User: The target is a bacteriophage protein from Acetobacteraceae.

Target sequence: MSTYVPRGIRNNNPGNLDYVGQAGSHLETGVPDPRFAVFPTMADGIRALRDQLLRYTAHGMDTIAAIIDVYAPPIENATNAYIAVLCSRMGVQPATVLDLNNQATMRQMIYGITLMENGPGHISLNQIDQALAGDSK

Starting nanobody, numbered sequentially along the chain: QVQLVESGGGLVQSGDSLRLSCTASGRIFLIMLIGWYRQAPGKRRELVADINIDGKINYADSVKGRFTISRDNTKDTVYLQMNSLKPEDTAVYYCNARGPRPIDNYWGKGTQVTVSS

Modelled complex:
């Protein structure tokens, strides 16, 4: 078992979304530089990540390259490695147009992001499926 | 990716009103929270008011009842109506816009508000 819980897992915020007043959330506490949202449940955090991905695609950002250039930009991240891992896992190219309204595609995008943000072993595809199905807890 | 331009600062007398504007341009869909901070000489920058995309508003206790934040989405502009101004409101007022990722944190250059007694 892991002896450490990643910040995104402690916050029920597996996408590591900054706090911007998201419904039901609050700013994290007990850390030197509080930035991230804390959601009431992990399912809420997963749905918040889905909502952000839907916002990107509603504005024409519907490829892994386009989304991750904003989500994990070069200034903060090894953006190319992030893109490569997602593309390898999903069997697509960086510029492949994704249908993020398709739940099979959305679940894989969420899984890949949560893997990159928190490391392996914290978020399962079953958890994601339950969250995306609506009233899951 | 987002630019913020403030306007409306100036010199006023105690008890006067002033309205600040902050107009956003660029990839504004990245922004989920926008508002105002202020910094007086020798003090740290402090939140004055903000408003998120769902219309949730927060005010600093020191300005509640005197200041009103509002948003005009047709002009991509956020306003701060400052009534009953006091000398302690004297500061540089900064527009700040935030999205849900760390890179999505944008600041305007600030506008000076000076309230004489």
């Amino acid at each position: 078992m892991s002896t450490y819980v990643p910040r995104g897992i402690r916050n029920n915020n597996p996408g590591n979304l900054d706090y911007v007043g998201q419904a039901g959330s609050h700013l994290e506490t007990g850390v030197p530089d509080p930035r991230f949202a804390v959601f009431p449940t992990m399912a809420d955090g997963i749905r918040a990540l889905r909502d952000q991905l839907l916002r990107y695609t509603a504005h024409g950002m519907d490829t892994i390259a386009a989304i991750i250039d904003v989500y994990a930009p070069p200034i903060e991240n090894a953006t190319n490695a992030y893109i490569a891992v997602l593309c390898s896992r999903m069997g697509v190219q960086p510029a492949t147009v994704l249908d993020l309204n398709n739940q099979a595609t959305m679940r894989q995008m969420i899984y890949g992001i949560t893997l990159m943000e928190n490391g392996p072993g914290h978020i399962s595809l079953n958890q994601i499926d339950q969250a995306l199905a609506g009233d899951s807890k | 990716q987002v630019q913020l331009v403030e306007s409306g600062g100036g010199l006023v007398q105690s008890g006067d009103s002033l309205r600040l504007s902050c107009t956003a341009s660029g990839r504004i869909f990245l922004i989920m929270l926008i508002g105002w901070y202020r910094q007086a000489p020798g003090k740290r920058r402090e939140l004055v008011a903000d408003i998120n995309i769902d219309g949730k508003i927060n005010y600093a206790d020191s300005v509640k009842g005197r200041f009103t934040i509002s948003r005009d989405n047709t002009k991509d502009t956020v306003y701060l109506q400052m009534n009953s101004l006091k000398p302690e409101d004297t500061a540089v007022y900064y527009c700040n816009a935030r999205g849900p990722r760390p890179i999505d944190n944008y600041w305007g250059k600030g506008t000076q508000v000076t309230v004489s007694s």

All structures and effects on binding here are a prediction model's estimates, not measurements.

Categorise F29→H/N52→A in the nanobody: affinity-enhancing, affinity-reducing, or affinity-neutral.

Model: Strongly affinity-reducing, by prediction. In the starting design, F29 in CDR1 rests against target H59 and M61, while N52 in CDR2 hydrogen-bonds to the backbone of target V20 and G21. Histidine is more polar than phenylalanine, and alanine has no side-chain hydrogen bonds to offer. The candidate cannot be placed reliably on the target, and either mutation could be responsible.

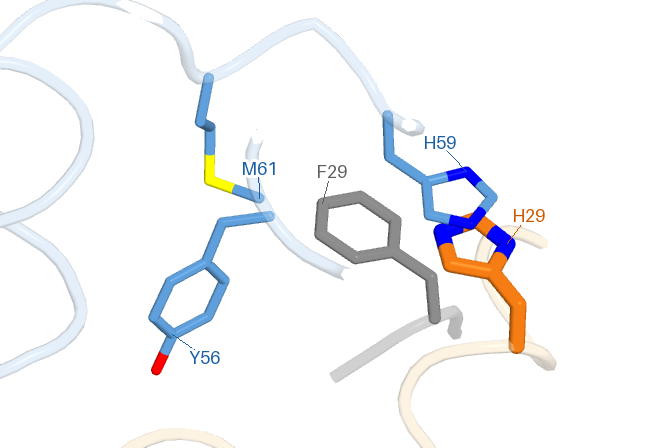
F29→H near target Y56, H59 and M61, with the old side chain gray, the new one orange and target residues blue. Only one of the repeated predictions is pictured each time, with dashes for its possible hydrogen bonds; the text counts only contacts that most of the models share.

User: Is binding better after L30→H/R101→V, or not?

Model: Not. It's predicted to be far worse, with no dependable bound structure. L30 only grazes the target, but R101 in CDR3 hydrogen-bonds to the backbone of target G15, N16 and Y71, lies against Y71 and forms a salt bridge with E117. Valine has neither the reach nor the charge for that, making it the likelier culprit.

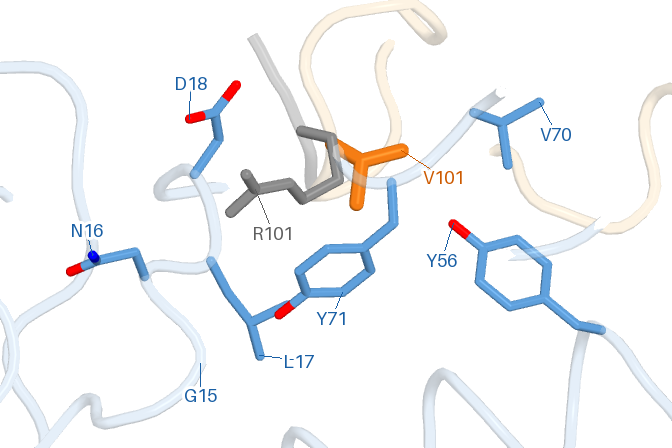
R101→V among target G15, N16 and Y71.

User: Does binding survive R27→T/P100→Y intact?

Model: No, it weakens sharply in the prediction, and the pose becomes uncertain. R27 in CDR1 merely brushes target M61 and V70. P100 nestles against target L17 and Q52 and makes a backbone-to-backbone hydrogen bond with D18. Tyrosine may be too bulky there, though its effect isn't separated from R27→T.

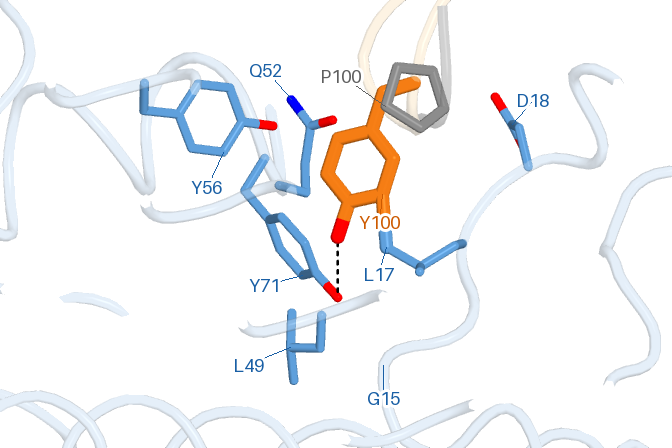
P100→Y beside target L17, D18 and Q52.

User: Compared with the working design, still the starting one, does N52→Y/I53→W have improved binding?

Model: No, predicted binding declines steeply. Tyrosine replaces the compact amide that bonds to the backbone of target V20 and G21, and tryptophan replaces an isoleucine just within reach of target R55. Adjacent large rings could crowd CDR2, but the model finds no convincing complex to check that against.

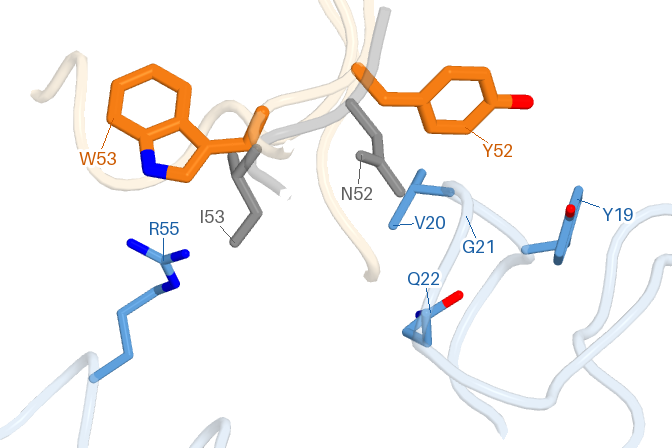
N52→Y/I53→W near target V20, G21 and R55.

User: Is M32→Q/I103→P an improvement over the working design?

Model: Yes, a predicted improvement, and it becomes the working design. In CDR1, Q32 keeps methionine's contact with target V20 and adds a hydrogen bond to target Q52, so an amide of similar length seems to suit this partly polar spot. P103 gives up isoleucine's contact with target P73 and only skims V70, A72 and P74, though it may stiffen CDR3. Either mutation could supply the gain.

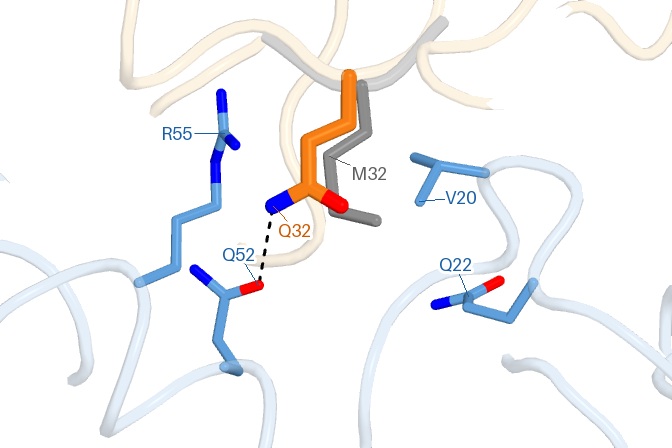
M32→Q beside target V20, Q52 and R55.

User: Is binding preserved, improved, or reduced following P100→A/D104→Q?

Model: Improved, the model predicts, so both mutations join the working design. A100 retains the contact with target L17 and the backbone bond to D18, but leaves Q52. Neither residue at 104 holds a lasting contact. Elsewhere, the nanobody's I31 backbone bonds to target R55, R101 settles against target N16, and P102 meets target P73. Removing proline's ring or aspartate's charge may let the loops seat better.

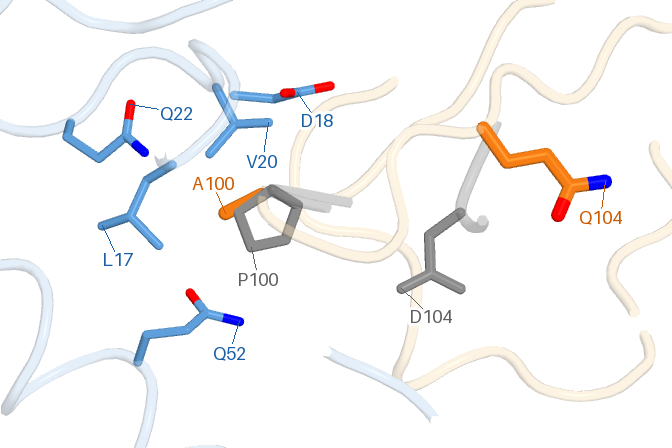
P100→A/D104→Q with target L17, D18 and Q52.

User: Categorise I53→V/R101→S: does it enhance affinity, reduce it, or leave it alone?

Model: It greatly reduces predicted affinity. S101 still touches target Y71 and bonds through its backbone to Y56, but arginine's hydrogen bonds and E117 salt bridge are gone. The shorter V53 draws back from target R55. Nanobody P102 gains contact with target Y71, apparently too little to compensate.

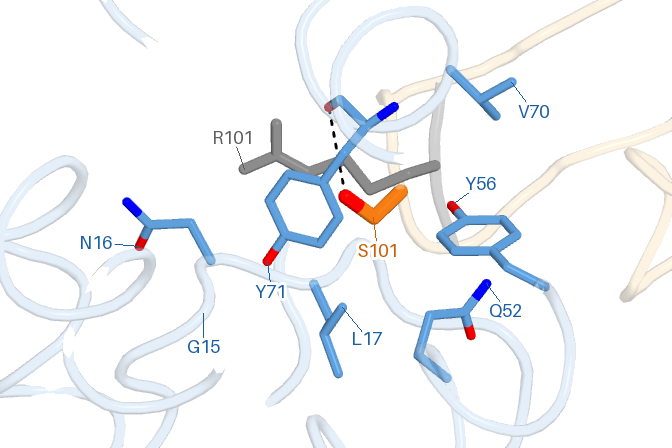
R101→S among target G15, N16, Y56 and Y71.

User: Is binding better after F29→I/P102→D, or not?

Model: Not. The prediction is worse. I29 keeps the backbone bond to target R55 and the contact with H59, but loses M61, which the longer phenylalanine reaches. D102 abandons proline's nonpolar contacts with target V70 and P73 and sits loosely by target D18, another acid. Both mutations plausibly cost something.

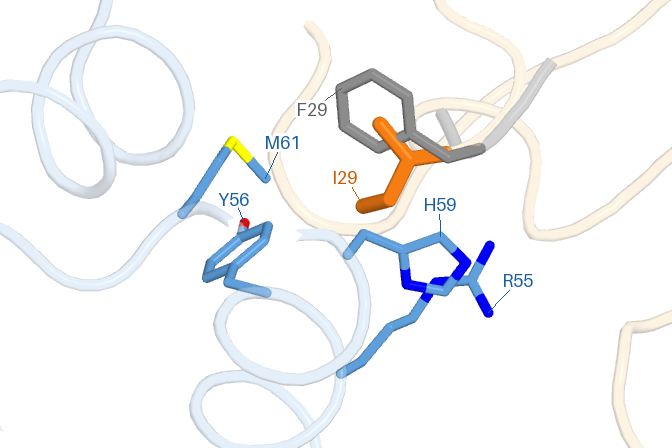
F29→I near target R55, H59 and M61.

User: Does binding come through R27→N/R101→N intact?

Model: No, it is expected to weaken. N101 finds hydrogen bonds to the backbone of target N16 and D18 and lies against L17 and Y71, but a neutral amide cannot replace the E117 salt bridge. N27 loses a faint contact with target V70. The nanobody's bonds from I31 to target R55 and from N52 to target G21 also disappear.

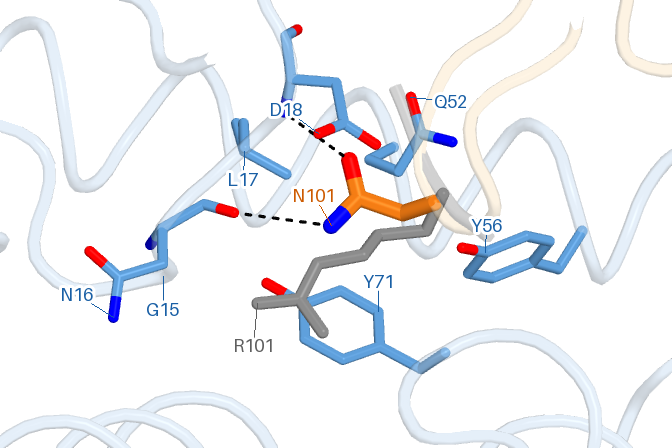
R101→N with target N16, L17, D18 and Y71.

User: Next to the working design, has the R27→Y/I53→V version improved binding?

Model: No, predicted binding is on a par, so the working design stays. Y27 has no consistent partner, and V53 loosens the contact with target R55, suggesting that neither side chain contributes much. Since I53→V is tolerated here, R101→S probably caused the large loss when those two were paired.

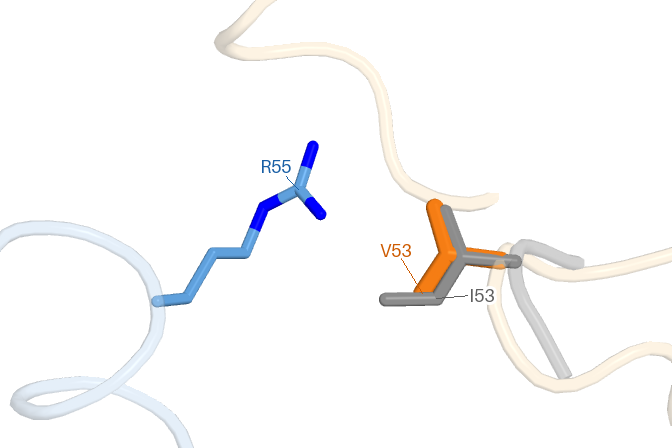
I53→V beside target R55.

User: Is I31→A/I53→T an improvement over the working design?

Model: No, it's computed to be about level, and isn't adopted. Both smaller residues retain only a glancing contact with target R55, and the backbone bond from position 31 is lost. CDR3 contacts shift, with P102 trading target P73 for contact and a backbone bond with R35. That may offset the losses, or these isoleucines may simply matter little.

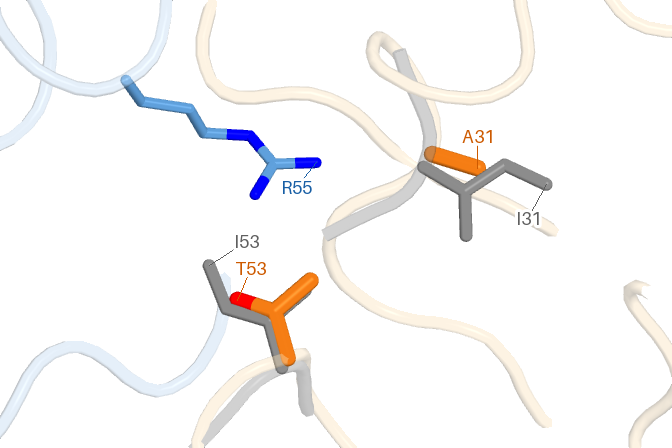
I31→A/I53→T near target R55.

User: Following R27→Y/L33→T, is binding preserved, improved, or reduced?

Model: Reduced, and the predicted drop is large. Like leucine, T33 in CDR1 touches target V20, and it adds a hydrogen bond to that residue's backbone. However, nanobody N52 loses its own bond there, and A100 leaves target L17. R27→Y was tolerated earlier, which points to L33→T: the larger, nonpolar leucine probably fits V20 better.

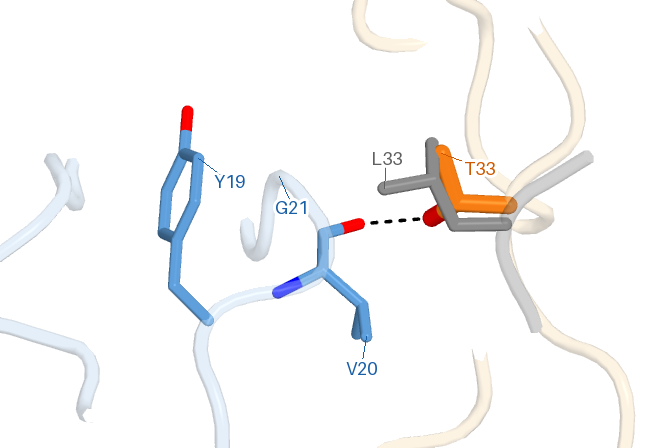
L33→T beside target Y19, V20 and G21.

User: Categorise L33→N/G99→R: affinity-enhancing, affinity-reducing, or affinity-neutral.

Model: Heavily affinity-reducing in the model, which settles on no trustworthy pose. Asparagine puts another polar group where leucine covers target V20. Arginine adds bulk at G99 in CDR3, which lies just beside target D18 and V20. Either could disrupt the fit.

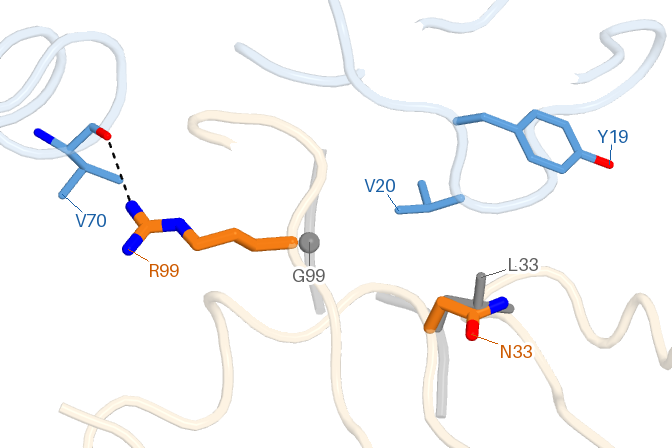
L33→N/G99→R with target Y19, V20 and V70.

User: Is binding better after R101→W/P103→E, or not?

Model: Not. It's modelled as worse. W101 fills a hydrophobic pocket formed by target L17, L49, Y56, V70 and Y71, but forfeits arginine's hydrogen bonds and salt bridge. E103 touches target A72 in place of R35 and E76, proline's partners in the working design. Filling the pocket seems insufficient, although the glutamate may share the blame.

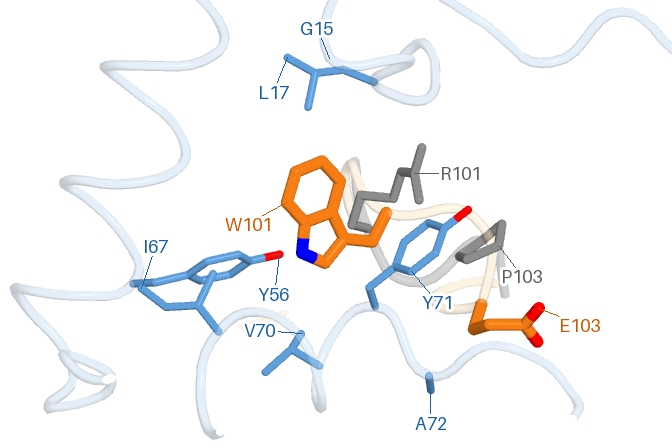
R101→W/P103→E near target L17, Y56, Y71 and A72.

User: Does binding survive Q32→M/A100→D intact?

Model: No, predicted binding falls a long way. Restoring methionine keeps the contacts with target V20 and R55 but removes the hydrogen bond to Q52. D100 makes new bonds, including one to target Q22, yet puts its negative charge near target D18, where repulsion is likely. The nanobody's F29 and I31 also lose their backbone bonds to target R55.

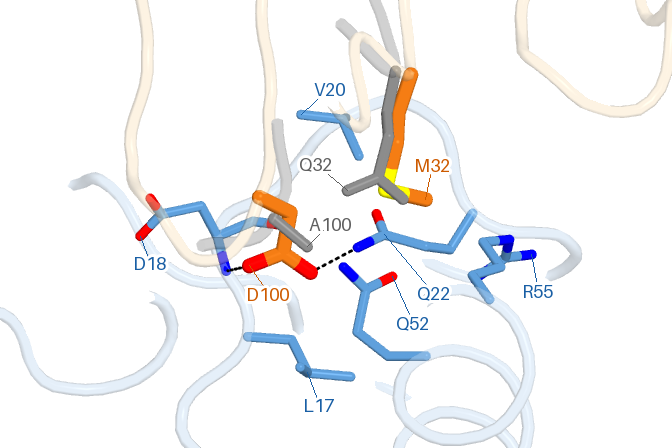
Q32→M/A100→D among target D18, Q22, Q52 and R55.

User: Compared with the working design, does A100→N/P103→V bind better?

Model: No, computed binding declines. N100 keeps the contact with target L17 and the backbone bond to D18, and adds a hydrogen bond to Q52. V103 touches target P73 instead of R35 and E76. Meanwhile, nanobody I31 and Q32 lose their hold on target R55. A larger residue at 100 may displace CDR1, but the contacts don't settle the cause.

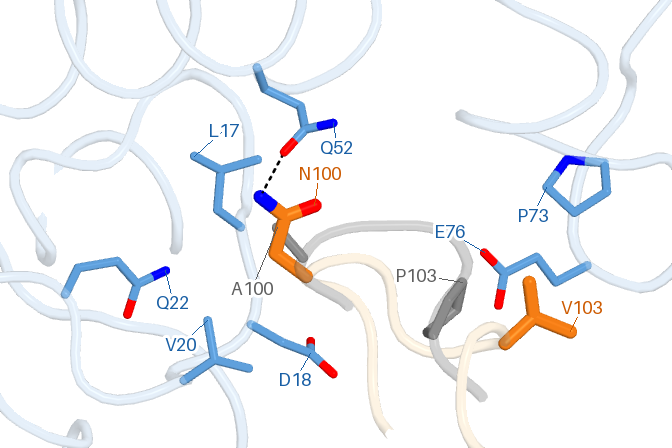
A100→N/P103→V with target L17, D18, Q52 and P73.

User: Is F29→N/R101→L an improvement over the working design?

Model: No, it's a big step backward in the prediction, leaving the binding position unresolved. Asparagine removes the ring resting on target H59 and M61, while leucine cannot supply arginine's backbone-directed bonds or pair with target E117. Losing both anchors together probably leaves too little to orient the nanobody.

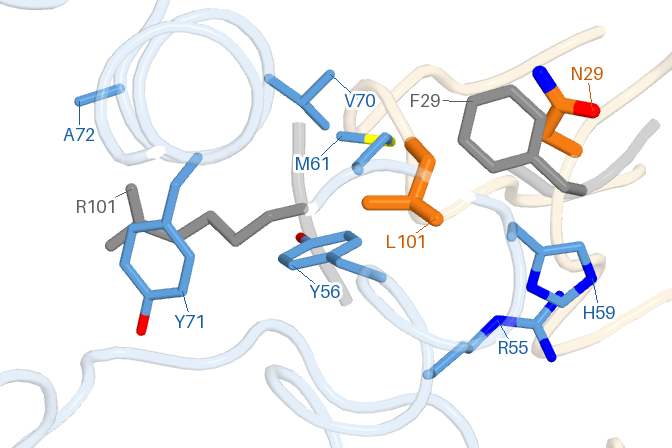
F29→N/R101→L laid onto the earlier design's pose, near target H59, M61 and Y71.

User: Is binding preserved, improved, or reduced following Q32→Y/R101→L?

Model: Predicted binding is much reduced. L101 sits against target Q52, Y56, V70 and Y71 with none of arginine's polar interactions. Y32 touches target V20 and Q22, but loses the R55 contact and the hydrogen bond to Q52. Both positions exchange specific bonds for nonpolar contact, apparently a poor trade.

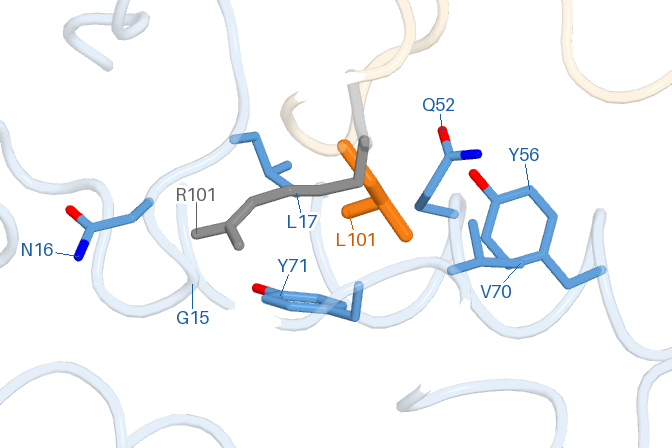
R101→L among target Q52, Y56, V70 and Y71.

User: Which design comes out best, and what does this target want from a binder?

Model: The best carries M32→Q/P100→A/I103→P/D104→Q. It is predicted to bind far better than the starting nanobody, with a confidently modelled interface.

Final sequence: QVQLVESGGGLVQSGDSLRLSCTASGRIFLIQLIGWYRQAPGKRRELVADINIDGKINYADSVKGRFTISRDNTKDTVYLQMNSLKPEDTAVYYCNARGARPPQNYWGKGTQVTVSS

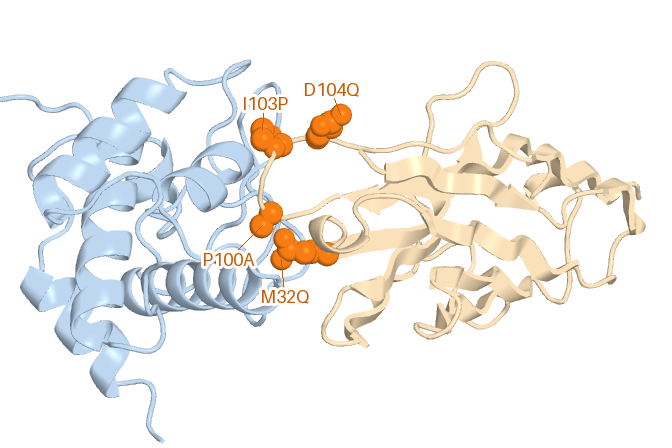
The final complex, with the target pale blue, the nanobody pale orange and side chains that differ from the start as orange spheres.

The predictions most consistently favor arginine at nanobody position 101, long enough to bond to the backbone of target G15, N16 and Y71 and charged to pair with E117. Every candidate replacing it fares worse, though each also carries another mutation. Around it, they favor a small alanine at 100, beside target L17 and D18, and prolines at 102 and 103, against target V70/P73 and R35/E76 respectively.

In the other loops, they favor aromatic F29 against target H59 and M61, the Q32 amide for target Q52, hydrophobic L33 on target V20, and compact N52 for the backbone of target V20 and G21. Nanobody R98 also bonds to the backbone of target Y19, but is never varied. Positions 27, 31 and 53 appear more forgiving.

The predictions suggest avoiding bulk at 99 and 100, acids near target D18, and small polar replacements at 29 and 33. Because the mutations come in pairs, these preferences are inferences. An added hydrogen bond does not ensure better predicted binding, particularly when established contacts are lost along with it.